# A minibinder against a gammaproteobacterial acylphosphatase

A phenylalanine in a glycine-containing loop stands out at this site on an acylphosphatase from Gammaproteobacteria. Beside it lie a helix rich in arginine and glutamate and a second loop bearing a proline and a leucine. An 82-residue minibinder meets this surface with two helices. Structures and outcomes alike are computed rather than measured, with each change in binding reflecting how a predictive model rates that variant's interface.

Target sequence: MNEQGPICYTGTVSGKVQGVFFRAEARENARRLGLTGWARNLRDGRVEFMVCGDRDPVETFVSWLHQGTPLSKVDEVRLTSAPYKQFSGFEILKDHD

Starting binder sequence: SEEEEIETYLEDLFDVLYELGSKLTSKKEKKKAKKAMKKGIKKIRKYMGKKELIKKIANYGKENKKPDALKAFKAHKKELFQ

Predicted starting complex, target first:
Amino acid sequence: MNEQGPICYTGTVSGKVQGVFFRAEARENARRLGLTGWARNLRDGRVEFMVCGDRDPVETFVSWLHQGTPLSKVDEVRLTSAPYKQFSGFEILKDHD
Amino acid sequence: SEEEEIETYLEDLFDVLYELGSKLTSKKEKKKAKKAMKKGIKKIRKYMGKKELIKKIANYGKENKKPDALKAFKAHKKELFQ
Repeated sequence: MNEQGPICYTGTVSGKVQGVFFRAEARENARRLGLTGWARNLRDGRVEFMVCGDRDPVETFVSWLHQGTPLSKVDEVRLTSAPYKQFSGFEILKDHD
Repeated sequence: SEEEEIETYLEDLFDVLYELGSKLTSKKEKKKAKKAMKKGIKKIRKYMGKKELIKKIANYGKENKKPDALKAFKAHKKELFQ
């Protein structure tokens, strides 16, 4: 089935993903791809995110999440579809419980 | 804003600097940390001068009470800006 219009995913990235420039690189990638949303550190060591935009750029961003940064070690990426939501850009949010 | 983006980068930079200064971090891991920090500094340097960035790094370390990471920065500053 061909989905029309932008999509959103929300989810988490597990592994050695905090303190390794993961959020900064996620923001850079999202902005380069024309995507909006956010990323933040969770207290349990994961990075949480929401990413919205055209399907192909979103899938490219998700592919990057599986690679991470040179200092990172990505163990798992969990994704859930979310209703499309308009954000003004891609931002790093304050840490969350 | 650009200021918020730099501060967020500095947060992770200081975690990496702490690892760089730790006796528990292997020589191989320290080399990887330096390479990653140089790459990030080079990107920021495209829109911020060296002196200004060094000042922001030093101020961040003082304001957030990160003396060990700041010590590691000072010890490796020349290499990080090559």

The phenylalanine is the target's Phe21. Every mutation is made in the binder, and each design is compared with the baseline, the best design up to that point. A mutation is carried forward only where stated.

## The binder's loop and second helix

The first design carries p.Lys65Asn, in a binder loop where the lysine makes no lasting contact with the target. It comes out ahead in the prediction and becomes the baseline. The asparagine makes no lasting contact either, so the contacts do not explain the gain.

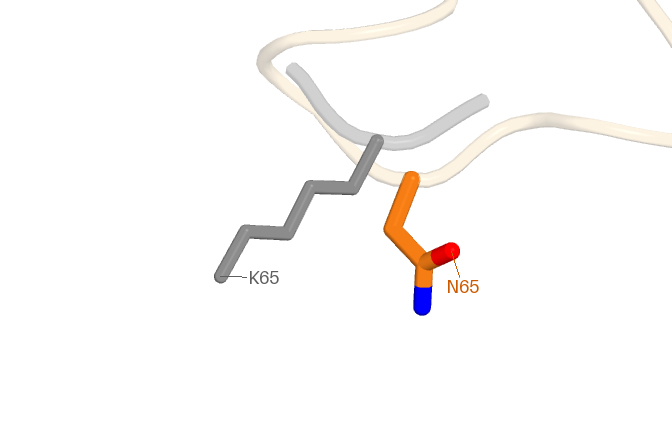
The p.Lys65Asn site has no target residue near enough to draw; in the close-ups, the old side chain is gray, the new one orange and target residues blue. Throughout, dashed lines are the polar contacts of just the one model drawn; the text counts only contacts that most of the models share.

In the second helix, p.Gly40Gln replaces a glycine that has no stable contact with the target. The calculation favors this design, and Gln40 joins Asn65 in the baseline. The glutamine lies against target Phe21 and hydrogen-bonds to target Glu25. Binder Lys32 gains a hydrogen bond to the backbone of target Pro70, while binder Tyr9 and Ala36 leave Phe21 and binder Lys39 loses its salt bridge to Glu25. Glutamine probably suits a spot bordered by both a ring and a carboxylate, and it may also steady the helix.

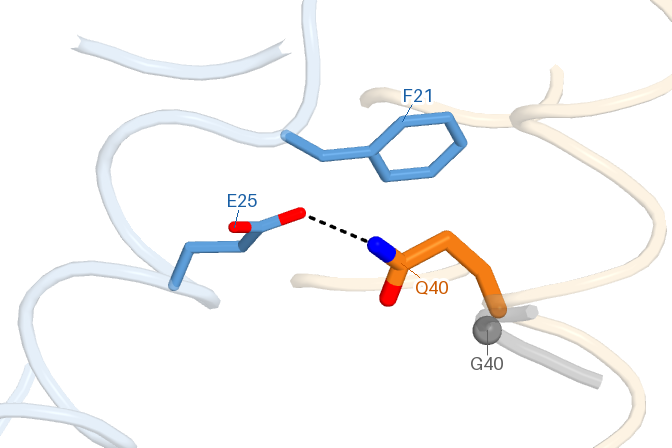
The p.Gly40Gln mutation with target Phe21 and Glu25.

Besides that backbone hydrogen bond, binder Lys32 rests against target Pro70 and Leu71. Shortening it through p.Lys32Asn leaves predicted binding about the same. Asn32 only grazes Leu71, which suggests that the lysine's contacts are dispensable.

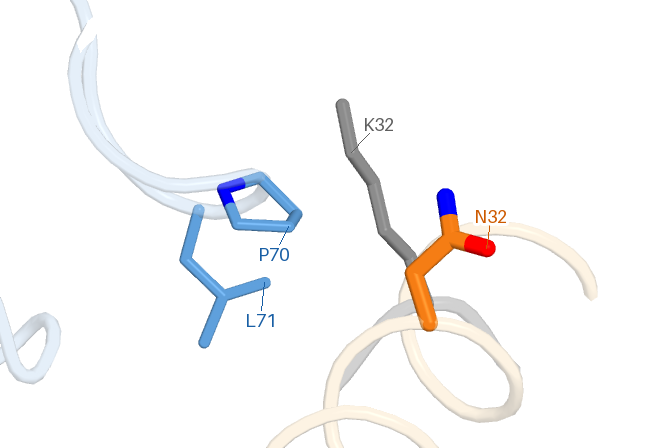
The p.Lys32Asn mutation with target Pro70 and Leu71.

## Charged and polar edges

The mutation p.Glu5Lys reverses a charge in the first helix, where the glutamate lies against target Arg27, forms a salt bridge with target Arg31 and sits near target Glu91. This design is a poorer predicted binder. Lys5 still touches Arg27 but brings a positive charge close to both arginines. Repulsion is the likely cost, and a restored salt bridge from binder Lys39 to target Glu25 does not offset it.

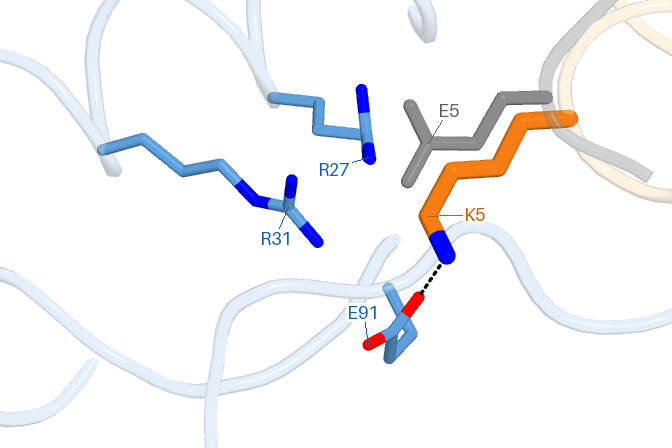
The p.Glu5Lys mutation with target Arg27, Arg31 and Glu91.

With p.Gln40Lys, a positive side chain replaces the amide that touches target Phe21 and hydrogen-bonds to target Glu25. The design falls behind in the prediction. Lys40 keeps the ring contact and forms salt bridges with target Glu25 and Glu28, so the contacts alone do not account for the loss. One possibility is that the salt bridges fail to repay the cost of partly burying a charge.

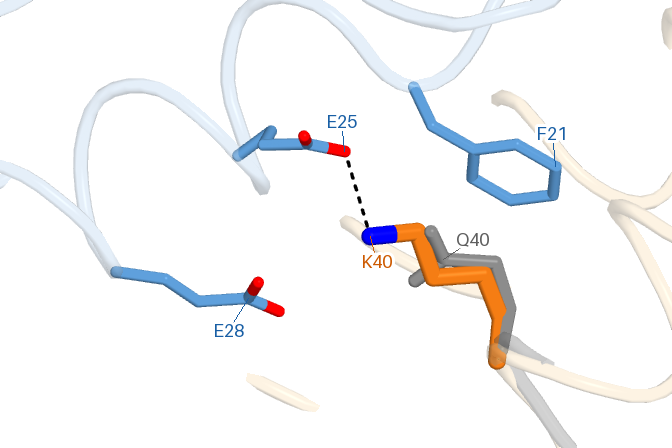
The p.Gln40Lys mutation with target Phe21, Glu25 and Glu28.

At the same position between target Phe21 and Glu25, p.Gln40Asn shortens the side chain but keeps its amide. The calculation finds little difference. Asn40 still meets Phe21 but lacks the hydrogen bond to Glu25, which pairs with binder Lys39 instead. A neutral, polar group beside the ring may matter more than that particular bond.

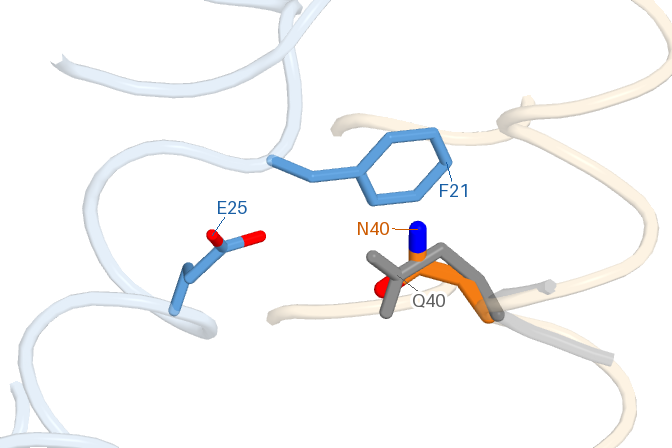
The p.Gln40Asn mutation with target Phe21 and Glu25.

The p.Lys32Arg mutation keeps the positive charge of the residue that contacts target Pro70 and Leu71. It is expected neither to help nor to hurt. Arg32 lies against Leu71 without the hydrogen bond to Pro70, again suggesting that this bond contributes little.

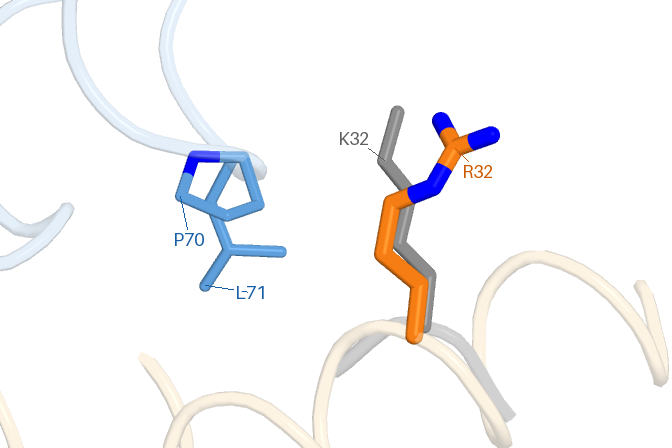
The p.Lys32Arg mutation with target Pro70 and Leu71.

## The face of the first helix

Binder Asp15 rests against target Gly19, and p.Asp15Gly removes its side chain. The calculation disfavors the change. Gly15 has no lasting contact with the target, although a salt bridge appears between binder Glu19 and target Lys16. The lost contact and glycine's tendency to loosen helices could both contribute.

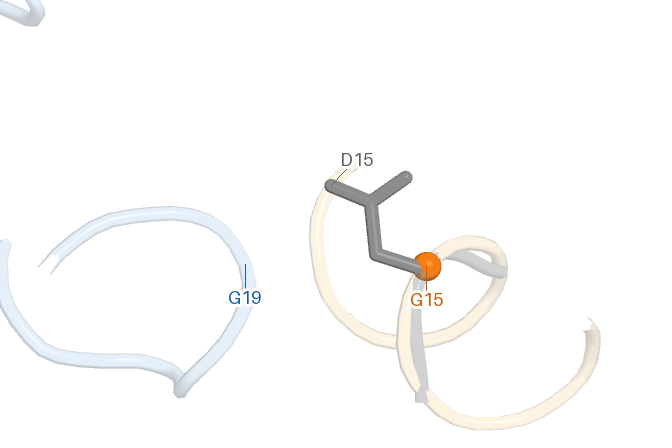
The p.Asp15Gly mutation with target Gly19.

Next door, p.Val16Ala trims a side chain that fits against target Phe21 and Leu71. The result is a much poorer predicted binder. Ala16 hardly reaches Phe21, and binder Lys32 loses both its hydrogen bond to target Pro70 and its contact with Leu71. The valine's methyl groups probably fill a hydrophobic space between the two target loops that alanine leaves open.

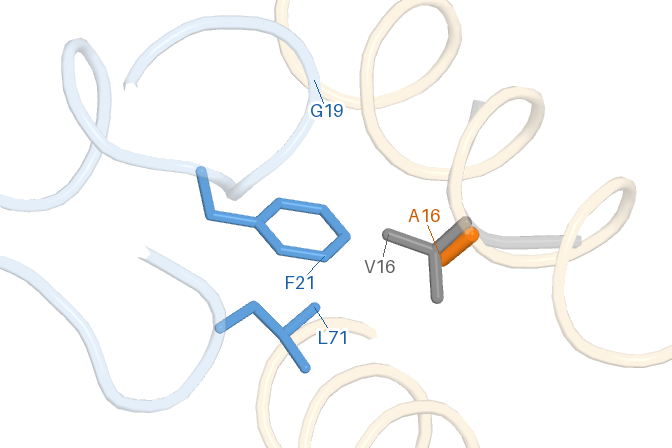
The p.Val16Ala mutation with target Gly19, Phe21 and Leu71.

Binder Asp12 lies against target Gly19 and Phe21, hydrogen-bonds to the Phe21 backbone and forms a salt bridge with target Arg23. The p.Asp12Asn mutation keeps its shape while removing its charge, and the design comes out far behind in the prediction. Asn12 hydrogen-bonds to the backbone of target Gly19, Val20 and Phe21, but the Arg23 salt bridge is gone. Peripheral pairings also shift, and binder Gln40 loses its bond to target Glu25. The negative charge appears to supply something that extra hydrogen bonds cannot replace.

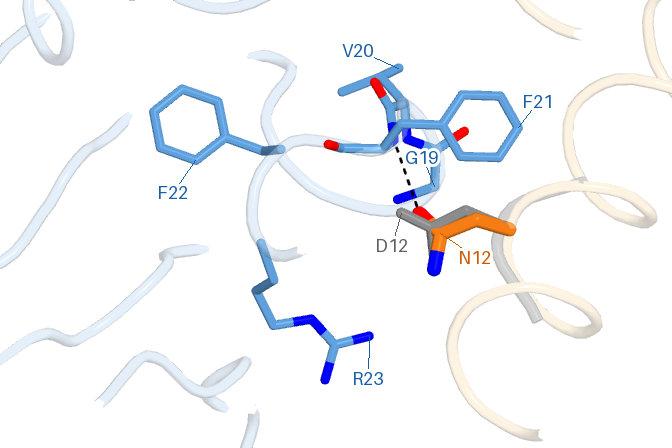
The p.Asp12Asn mutation with target Gly19, Val20, Phe21, Phe22 and Arg23.

One turn earlier, p.Thr8Lys replaces a small residue in contact with target Ile92. The mutation is expected to hurt. Lys8 still touches Ile92, and binder Glu5 gains a salt bridge to target Arg27, so no lost contact explains the result. A long, positive side chain may be unwelcome near target Arg23 and Arg27.

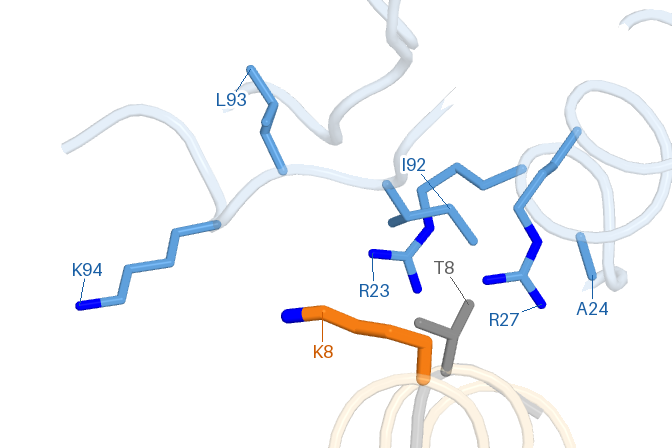
The p.Thr8Lys mutation with target Arg23, Ala24, Arg27, Ile92, Leu93 and Lys94.

## Around target Phe21 and Leu71

In p.Gln40Leu, a hydrocarbon side chain replaces the glutamine that meets target Phe21 and Glu25. The calculation strongly disfavors this design. The model cannot place the binder with confidence, so no new contacts can be described. Leucine might seem a natural partner for the ring, but it may fit poorly beside the glutamate's charge.

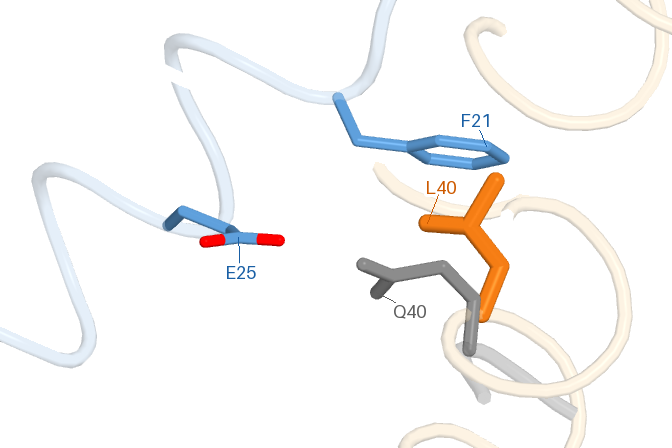
The p.Gln40Leu variant laid onto the baseline's pose, with target Phe21 and Glu25.

The p.Lys32Ile mutation puts a branched, nonpolar residue where lysine touches target Pro70 and Leu71. It makes a poorer predicted binder. Ile32 contacts both but cannot hydrogen-bond to Pro70. Elsewhere, binder Gln40 loses its bond to target Glu25, binder Glu5 and Tyr9 gain polar contacts with target Arg27, and binder Ala36 returns to target Phe21. Asparagine and arginine also lack the Pro70 bond yet are tolerated, so isoleucine's rigid shape or nonpolar character is the likelier cause.

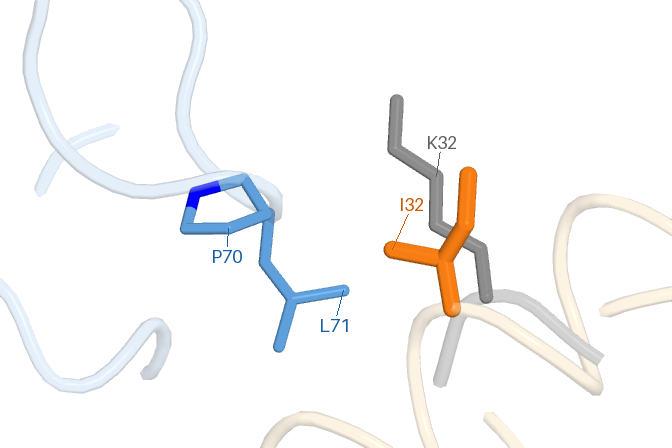
The p.Lys32Ile mutation with target Pro70 and Leu71.

Binder Leu13, in the first helix, sits against target Phe21, and p.Leu13Tyr exchanges it for an aromatic residue. The design comes out behind in the prediction. Tyr13 keeps the ring contact, while binder Gln40 loses its bond to target Glu25 and binder Glu19 pairs with target Lys16. The larger side chain may disturb the fit around Phe21.

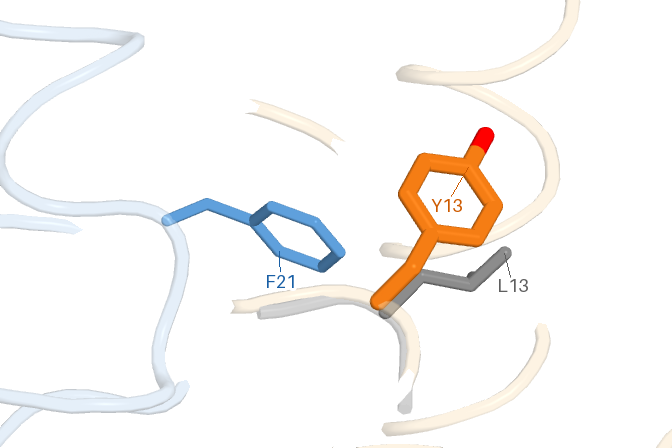
The p.Leu13Tyr mutation with target Phe21.

Through p.Gln40Glu, the amide that touches target Phe21 and bonds to target Glu25 becomes a carboxylate of similar size. This is expected to hurt. Glu40 stays against Phe21 but places a negative charge beside Glu25. Repulsion probably explains the loss, even though binder Lys39 regains its salt bridge to that glutamate.

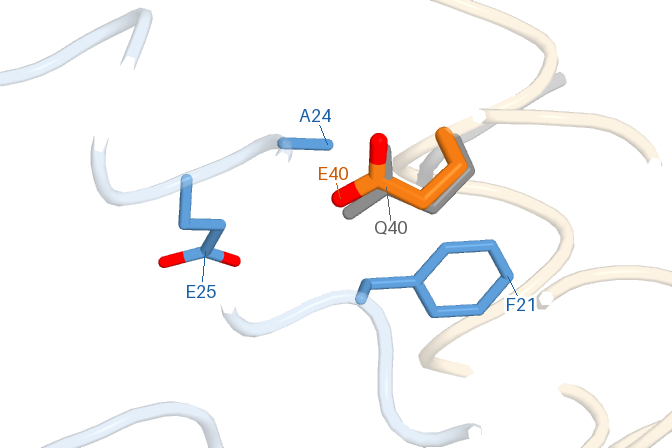
The p.Gln40Glu mutation with target Phe21, Ala24 and Glu25.

The p.Asp12Met mutation substitutes a flexible, nonpolar side chain for the aspartate that engages target Gly19, the Phe21 backbone and Arg23. The prediction puts this design far behind the baseline. Met12 lies against target Phe21, Arg23 and Ala24 with neither the hydrogen bond nor the salt bridge. Binder Glu11 also loses its salt bridge to Arg23, and binder Lys32 and Gln40 lose their hydrogen bonds. As with asparagine, the missing carboxylate is the likely cause.

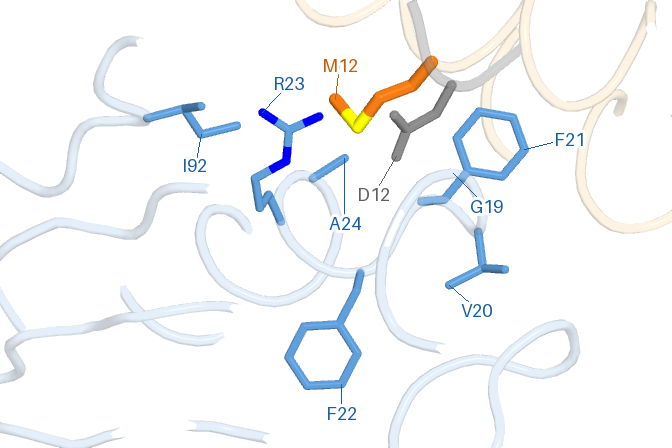
The p.Asp12Met mutation with target Gly19, Val20, Phe21, Phe22, Arg23, Ala24 and Ile92.

In the second helix, p.Ala36Ile enlarges a residue that touches target Leu71. Predicted binding is essentially unchanged. Ile36 reaches target Phe21 and Pro70 as well as Leu71, but binder Met37 leaves Phe21 and binder Gln40 loses its bond to target Glu25. The gains and losses may simply cancel.

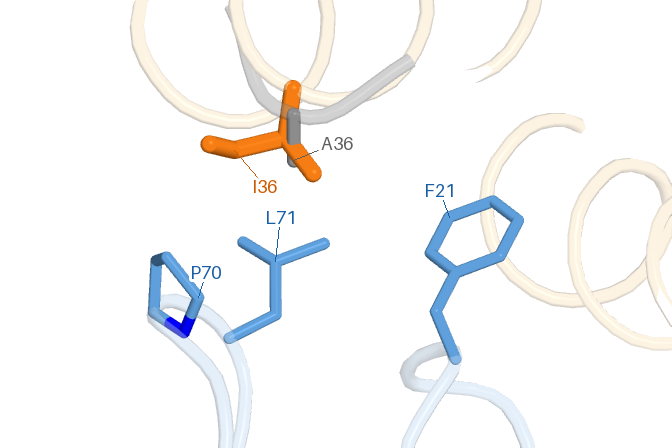
The p.Ala36Ile mutation with target Phe21, Pro70 and Leu71.

## The amino-terminal turns of the first helix

The p.Glu5Leu mutation removes the charge from the residue that lies against target Arg27 and pairs with target Arg31. The design draws level with the baseline in the prediction. Leu5 keeps the Arg27 contact without the salt bridge, while binder Glu19 and Lys43 gain salt bridges to target Lys16 and Glu25, respectively. Together with the lysine variant, this suggests that avoiding a positive charge here matters more than supplying a negative one.

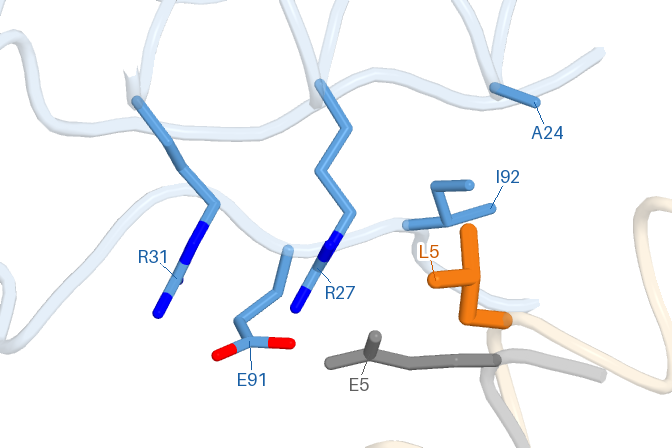
The p.Glu5Leu mutation with target Ala24, Arg27, Arg31, Glu91 and Ile92.

Binder Tyr9 rests on target Ala24, and p.Tyr9Ile takes away its ring. The calculation shows no clear preference. Ile9 only brushes target Phe21 and Ala24. Binder Glu5 and Lys32 lose their bonds to target Arg31 and Pro70, while binder Ala36 and Lys39 regain contact with target Phe21 and Glu25. The tyrosine ring appears to be dispensable.

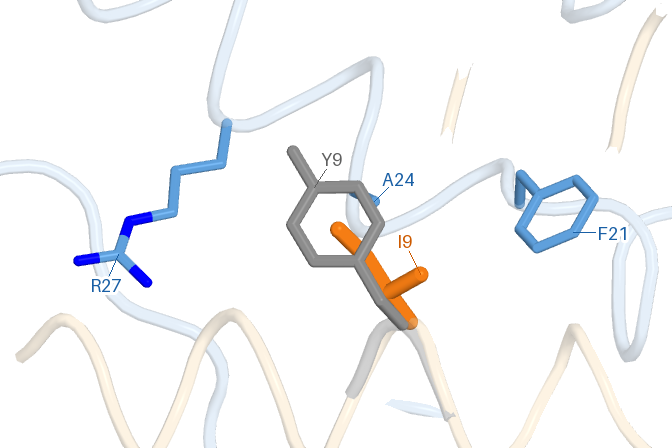
The p.Tyr9Ile mutation with target Phe21, Ala24 and Arg27.

## The interface as a whole

The best design overall is p.Gly40Gln + p.Lys65Asn. It is a far better predicted binder than the starting design, and its interface is modelled with confidence.

Final binder sequence: SEEEEIETYLEDLFDVLYELGSKLTSKKEKKKAKKAMKKQIKKIRKYMGKKELIKKIANYGKENNKPDALKAFKAHKKELFQ

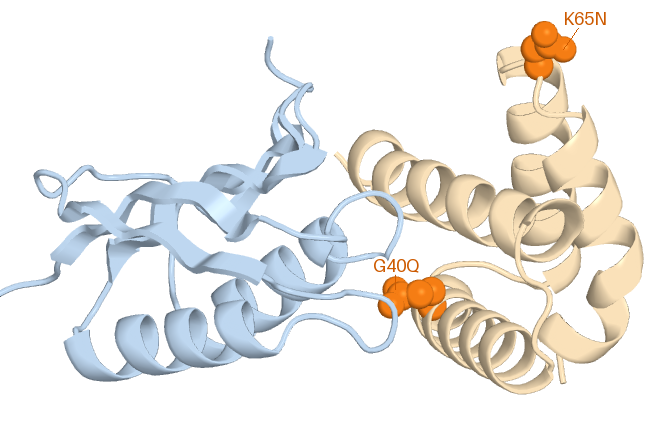
The final complex, with the target pale blue, the binder pale orange and the side chains that differ from the start shown as orange spheres.

The predictions favor a binder that surrounds target Phe21 and places a carboxylate beside that loop's backbone and target Arg23. Binder Asp12 provides this charge, and both neutral replacements are strongly disfavored. Position 16 calls for enough hydrophobic bulk to span target Phe21 and Leu71, as valine does, while position 13 does better with leucine than tyrosine. Between target Phe21 and Glu25, position 40 favors a neutral amide, either glutamine or asparagine, over glycine, either charge and especially leucine.

Around this core, the calculation prefers aspartate to glycine at binder position 15 and, for reasons the contacts leave open, asparagine to lysine at 65. It disfavors lysine at positions 5 and 8, near the target's arginines, and isoleucine at 32, where the polar residues tried perform alike. Leucine at 5 and isoleucine at 9 or 36 are tolerated without predicted gain. Added salt bridges or nonpolar contacts do not by themselves make a better predicted binder against this target.